The target was an antibiotic biosynthesis monooxygenase from Alphaproteobacteria: MTAHIIETVTFRLEDGVSKQRFLETVAASTEFIKNRPGFIARRLSCGEDGTWVEHIEWATLEAAQSAAAALPKTESVRPFLDCINGPSAVLRHSVLAVSA

The starting binder was an antibody Fv, numbered sequentially along each chain: VH: QVQLQQSDAELVKPGASVKISCKASGYTSDDPILHWVKQKPEQGLEWIGYIDLEDGKTKYNEKFKGKATLTADKSSSTAYMQLNSLTSEDSAVYFCKMQRRQYWGQGTTLTVSS VL: DIVMTQSQKFMSTSLGNRVSVTCKASQNIYFKFAWFQQKPGQSPKTLIYSADIRHSGVPDRFTGSGSGTDFTLTINNVQSEDLAEYFCQQSYDPPYTFGGGTKLEIK

The site combined target loop residues E14, D15, G16 and I84 with helical residues including R21, R78, L81, D82, G86 and P87. The heavy chain covered D15, G16 and R21, while the light chain reached E14 and the stretch from R78 to P87. All structures and binding effects described here were computed, and none was measured in an experiment.

In the first step, when heavy-chain Y50→H was applied, predicted binding went up. In CDR-H2, the tyrosine and the histidine both lay against target D15 and hydrogen-bonded to it. The difference appeared nearby, where D15 exchanged its salt-bridge partner from heavy-chain K57 to heavy-chain K59. The smaller ring may have allowed a better arrangement around that carboxylate. This variant became the working design, the baseline for further mutations.

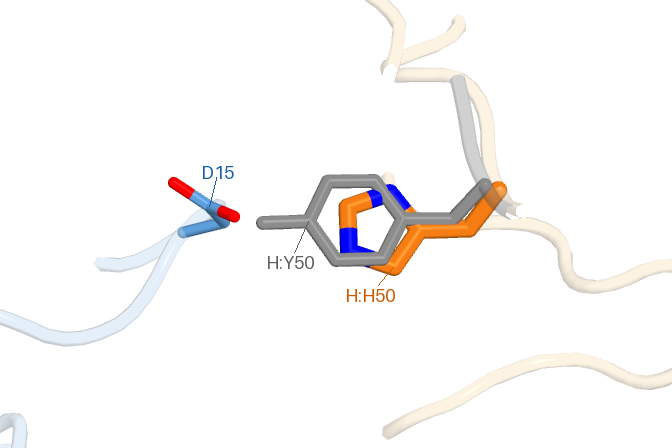
Heavy-chain Y50→H beside target D15, with the old side chain gray, the new one orange and the target residue blue. Dashes in these pictures mark polar contacts in a single prediction; the text follows the consensus of the predictions, so the two can differ.

With heavy-chain K59→D, binding was expected to be far poorer. The mutation replaced the CDR-H2 lysine that paired with target D15, and no reliable pose emerged. Setting one carboxylate near another probably turned attraction into repulsion. K59 stayed.

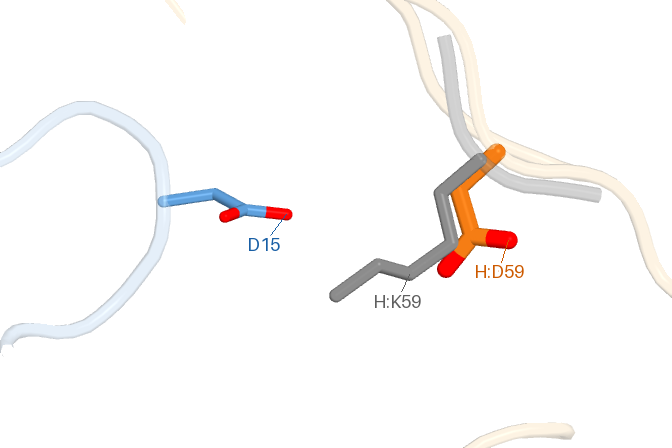
Heavy-chain K59→D, shown with target D15.

The binder bearing light-chain F31→D was predicted to underperform the working design by a wide margin. The CDR-L1 phenylalanine had rested on target R78, L81 and D82. Aspartate formed a salt bridge with R78 but sat close to the negative D82. Neighbouring light-chain K32 also paired with the D82 side chain, giving up its salt bridge to target E14 and its hydrogen bonds to the backbone of D82 and I84. The new ion pairs apparently could not repay those losses, and the mutation was dropped.

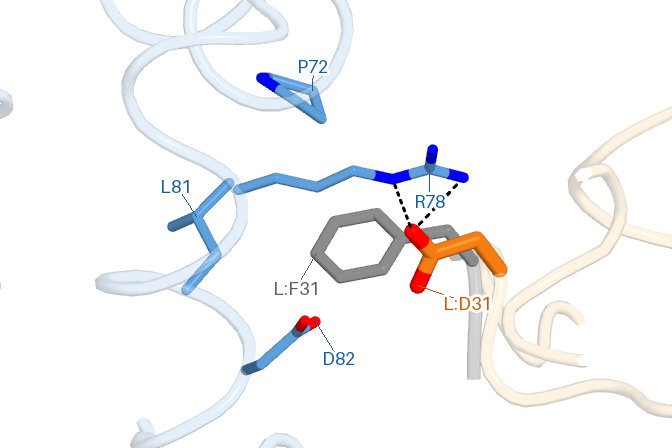
Light-chain F31→D among target P72, R78, L81 and D82.

Light-chain Y92→H gave a much worse predicted binder. Both rings at this CDR-L3 position lay over target G86 and P87, and the only contact lost was a hydrogen bond from light-chain S50 to target R78. Tyrosine's broader ring may have covered the glycine and proline better, but the contacts did not explain so large a drop. Y92 was retained.

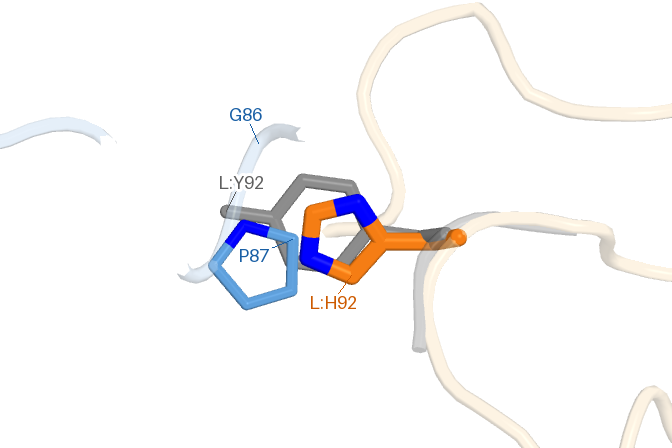
Light-chain Y92→H over target G86 and P87.

Against the target, the heavy-chain I33→K/Q99→I variant was modelled as performing far worse than the working design. I33 in CDR-H1 had leaned on target D15 and G16, and Q99 in CDR-H3 had hydrogen-bonded to the D15 backbone. Lysine brought charge to a packing position, and an isoleucine side chain could not supply that bond. The variant could not be placed with confidence, and both mutations were discarded without either being isolated as the cause.

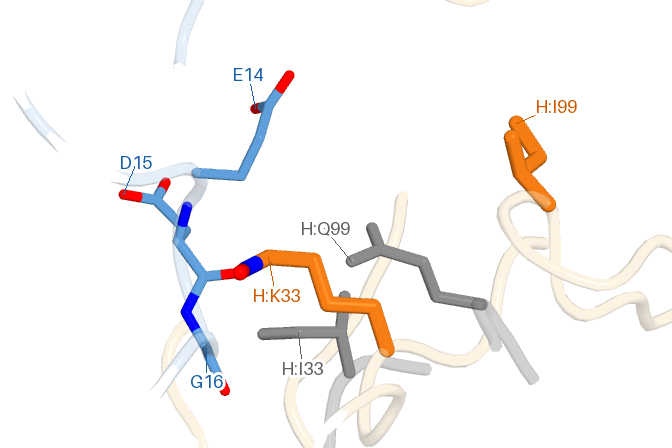
Heavy-chain I33→K/Q99→I with target E14, D15 and G16.

When light-chain F31→I was applied, computed binding went down. Isoleucine kept the packing on target R78 and L81 but no longer reached D82, and light-chain S50 lost a hydrogen bond to R78. New contacts from light-chain K32, I53 and Y92 did not compensate. Hydrophobicity alone seemed insufficient here, perhaps because a side chain branched so near the backbone fitted poorly. The working design kept its phenylalanine.

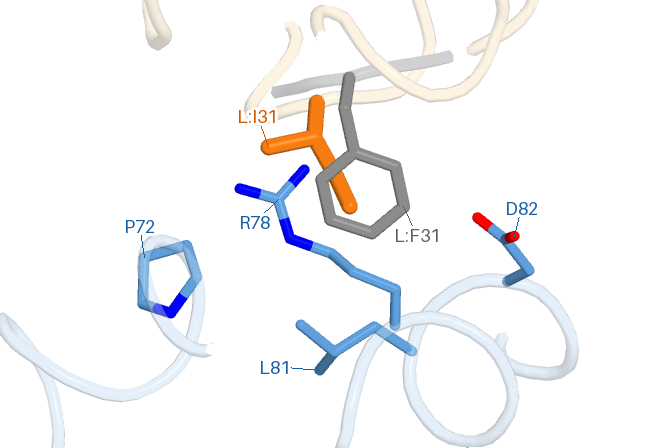
Light-chain F31→I with target P72, R78, L81 and D82.

With light-chain K32→F/D52→Y, binding was predicted to be much poorer. In CDR-L1, K32 had paired with target E14 and bonded to the backbone of D82 and I84, while D52 in CDR-L2 had paired with target R78. Without those charges the binder took a different pose, with the phenylalanine against target A89 and L91 and the tyrosine against R78. Aromatic packing seemed a poor substitute for the polar network, although this step could not divide the blame. Neither mutation was kept.

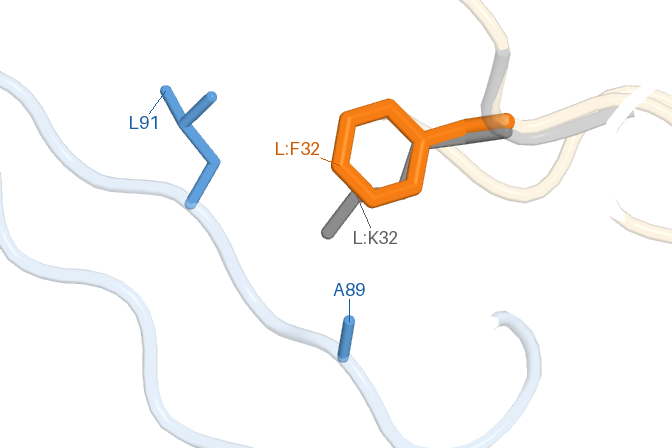
Light-chain K32→F near target A89 and L91, with the old binder laid onto the new pose.

The binder carrying light-chain S50→H underperformed the working design in the prediction. This CDR-L2 serine had hydrogen-bonded to target R78 and D82, and its backbone also bonded to R78. Histidine preserved the backbone bond and the bond to D82, and added packing on D82, but lost the side-chain bond to R78. The small hydroxyl seemed better suited to serving both neighbours, and it stayed.

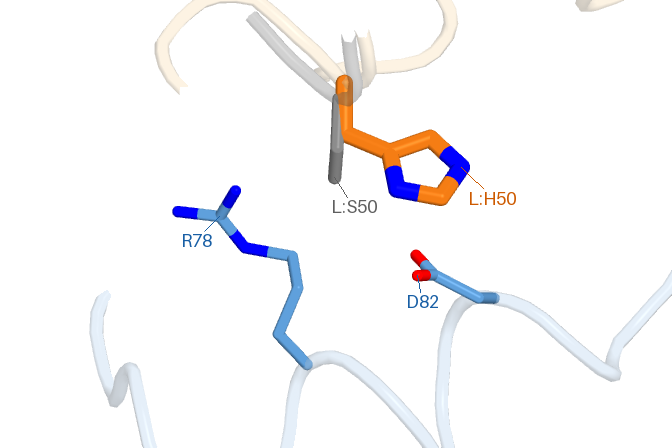
Light-chain S50→H beside target R78 and D82.

Heavy-chain D52→E made a worse predicted binder. Either acid at this CDR-H2 position only grazed target G16, so the contacts offered no explanation for the cost of the extra methylene. The aspartate remained.

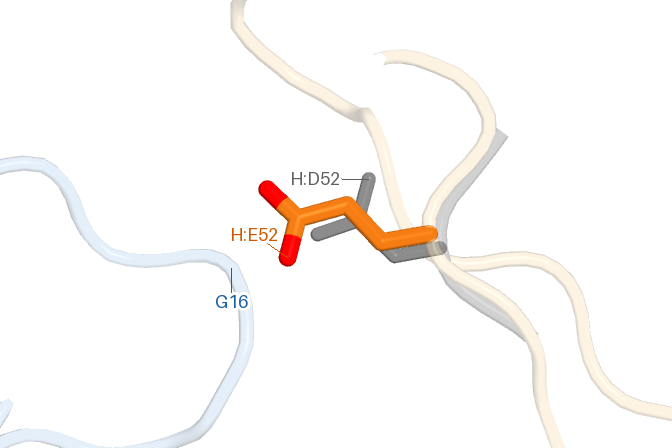
Heavy-chain D52→E near target G16.

Against the target, the light-chain Y30→W variant was predicted to perform better than the working design. The CDR-L1 tyrosine had made no consistent contact, whereas tryptophan settled against target I84, G86 and A89. Its larger ring system probably reached a nonpolar patch that tyrosine had left uncovered. W30 joined heavy-chain H50 in the working design.

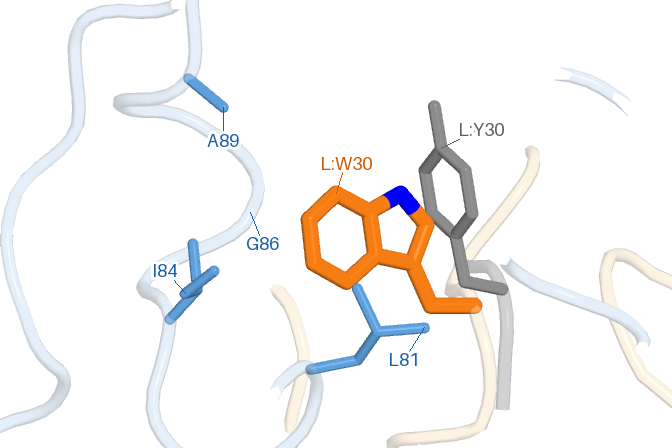
Light-chain Y30→W with target L81, I84, G86 and A89.

When light-chain D52→T was applied, modelled binding stayed about flat. The aspartate had formed a salt bridge with target R78 while sitting near the negative target E75. Neutral threonine removed that repulsion and held R78 by a hydrogen bond, so the gain and the loss may have cancelled. The working design was unchanged.

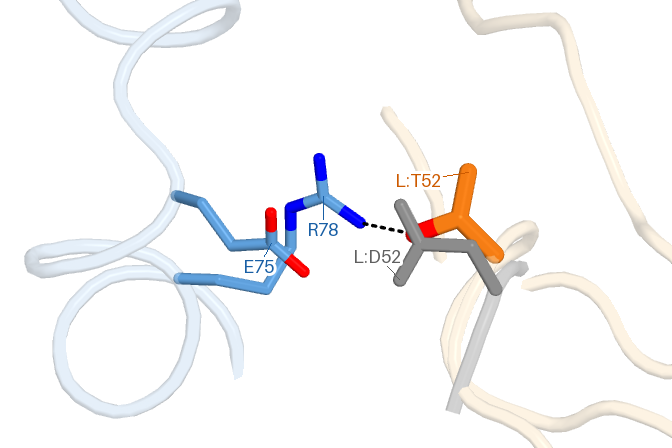
Light-chain D52→T beside target E75 and R78.

With light-chain Y92→I, expected binding was far poorer. In the working design, the tyrosine now hydrogen-bonded to the backbone of target G86 as well as covering G86 and P87. Isoleucine touched only P87, and light-chain W30 lost its contact with target I84. Together with the histidine result, this suggested a need for tyrosine's particular shape, reach and hydroxyl. Y92 again stayed.

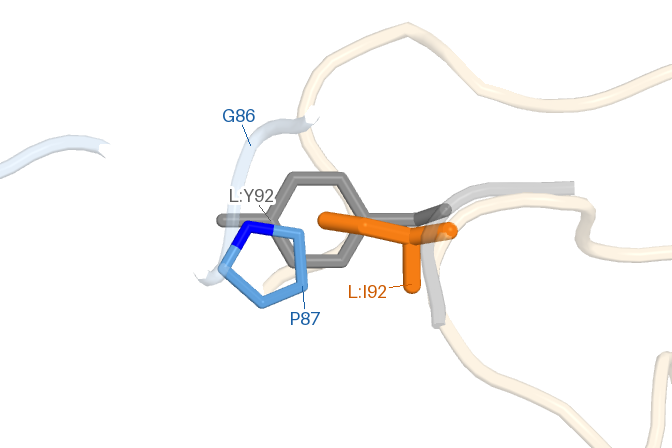
Light-chain Y92→I with target G86 and P87.

The binder bearing heavy-chain H50→Y/light-chain F31→L was computed to underperform the working design. By now the phenylalanine rested on target P72 and R78, and leucine did the same. The restored tyrosine still bonded to target D15, but the D15 salt bridge moved from heavy-chain K59 back to K57. Heavy-chain Q99 also lost its bond to the D15 backbone, and light-chain W30 slipped off target I84. The first step made the reversion a plausible cause, though this pair could not prove it. The variant was set aside.

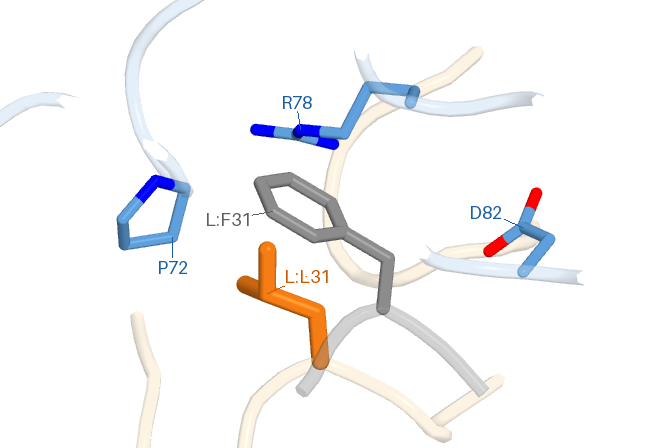
Light-chain F31→L with target P72, R78 and D82.

Light-chain K32→Q yielded a far worse binder in the prediction. Lysine had tied target E14 to the backbone of D82 and I84. Glutamine instead bonded to the backbone of target E14 and V17, in a different pose. An amide lacks lysine's charge and some of its reach, and those properties appeared to hold the binder across both parts of the site. K32 was retained.

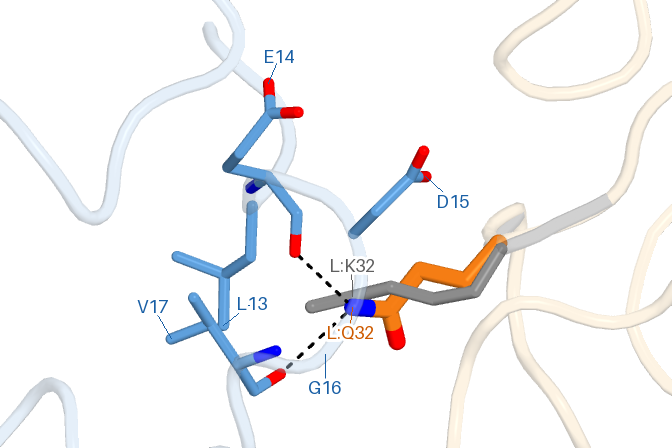
Light-chain K32→Q with target L13, E14, D15, G16 and V17, the old binder laid onto the new pose.

Against the target, the light-chain F31→L/D52→T variant was modelled as performing better than the working design. Leucine preserved the packing on target P72 and R78, while threonine hydrogen-bonded to R78 without placing a negative charge beside target E75. Light-chain S50 gained packing on R78, and light-chain I53 on E75. Since threonine alone had made little difference, leucine appeared to help in its company, perhaps by letting CDR-L2 settle closer. Both mutations entered the working design.

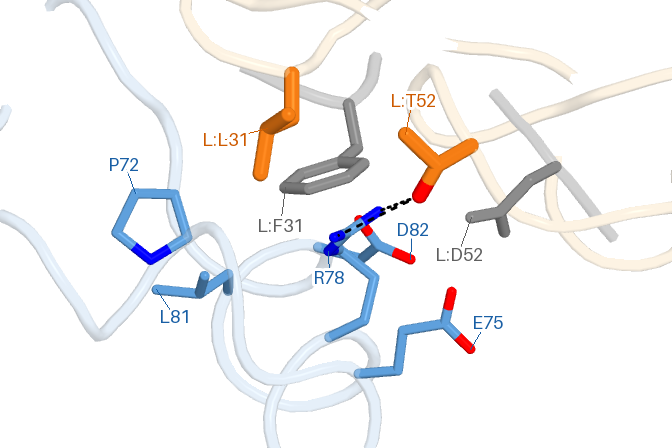
Light-chain F31→L/D52→T among target P72, E75, R78, L81 and D82.

When light-chain L31→M was applied, predicted binding went down. Methionine kept the contact with target R78 but lost P72, and a new hydrogen bond from the backbone of heavy-chain D30 to target R21 did not make up for it. Leucine's forked tip may have filled this space better than a flexible, unbranched chain, and L31 stayed.

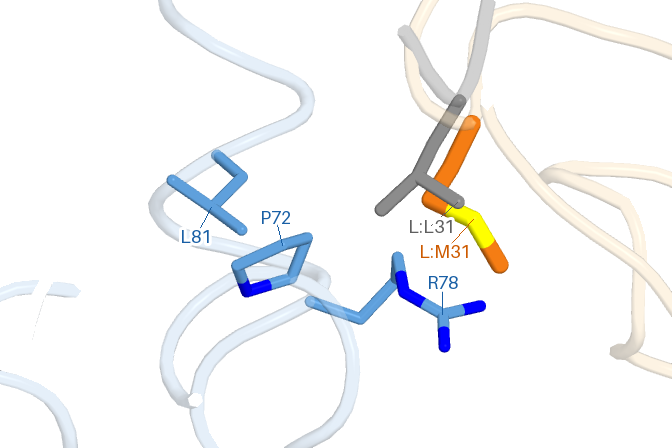
Light-chain L31→M with target P72, R78 and L81.

The best design overall carried heavy-chain Y50→H and light-chain Y30→W/F31→L/D52→T. Its interface was modelled with confidence, and it was predicted to bind far better than the start: VH: QVQLQQSDAELVKPGASVKISCKASGYTSDDPILHWVKQKPEQGLEWIGHIDLEDGKTKYNEKFKGKATLTADKSSSTAYMQLNSLTSEDSAVYFCKMQRRQYWGQGTTLTVSS VL: DIVMTQSQKFMSTSLGNRVSVTCKASQNIWLKFAWFQQKPGQSPKTLIYSATIRHSGVPDRFTGSGSGTDFTLTINNVQSEDLAEYFCQQSYDPPYTFGGGTKLEIK

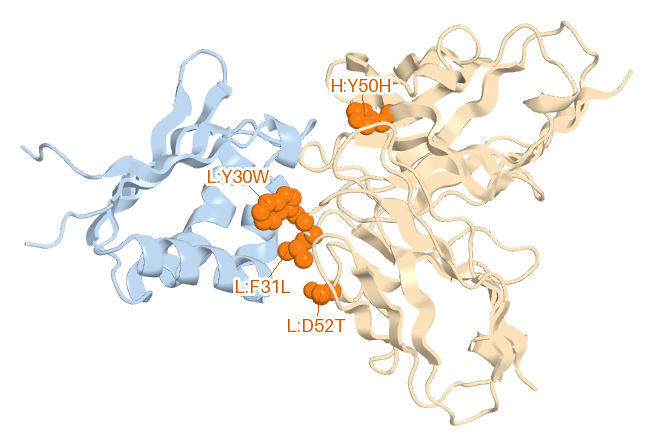
The whole final complex, with the target pale blue, the binder pale orange and the side chains that differ from the start as orange spheres.

On the heavy-chain side, the predictions favored a close grip on target D15 and G16: histidine at 50, a positive lysine at 59, packing from P32 and I33, and a hydrogen bond from Q99 to the target backbone. Positions 33 and 99 were only changed together, so their separate worth remained unknown.

On the light-chain side, they favored lysine at 32 to link target E14 with the backbone of D82 and I84, and tyrosine at 92 over target G86 and P87. Around target R78, the preferred light-chain set was leucine at 31 with small hydroxyl side chains at 50 and 52. Tryptophan at light-chain 30 also helped, although its packing was not among the steady contacts of the final complex.

The predictions argued against an acid at heavy-chain 59 or light-chain 31, both near target carboxylates, and against a longer acid at heavy-chain 52. In the light chain, they disfavored histidine at 50, isoleucine or methionine at 31 and, more strongly, losing the charge at 32 or the tyrosine at 92.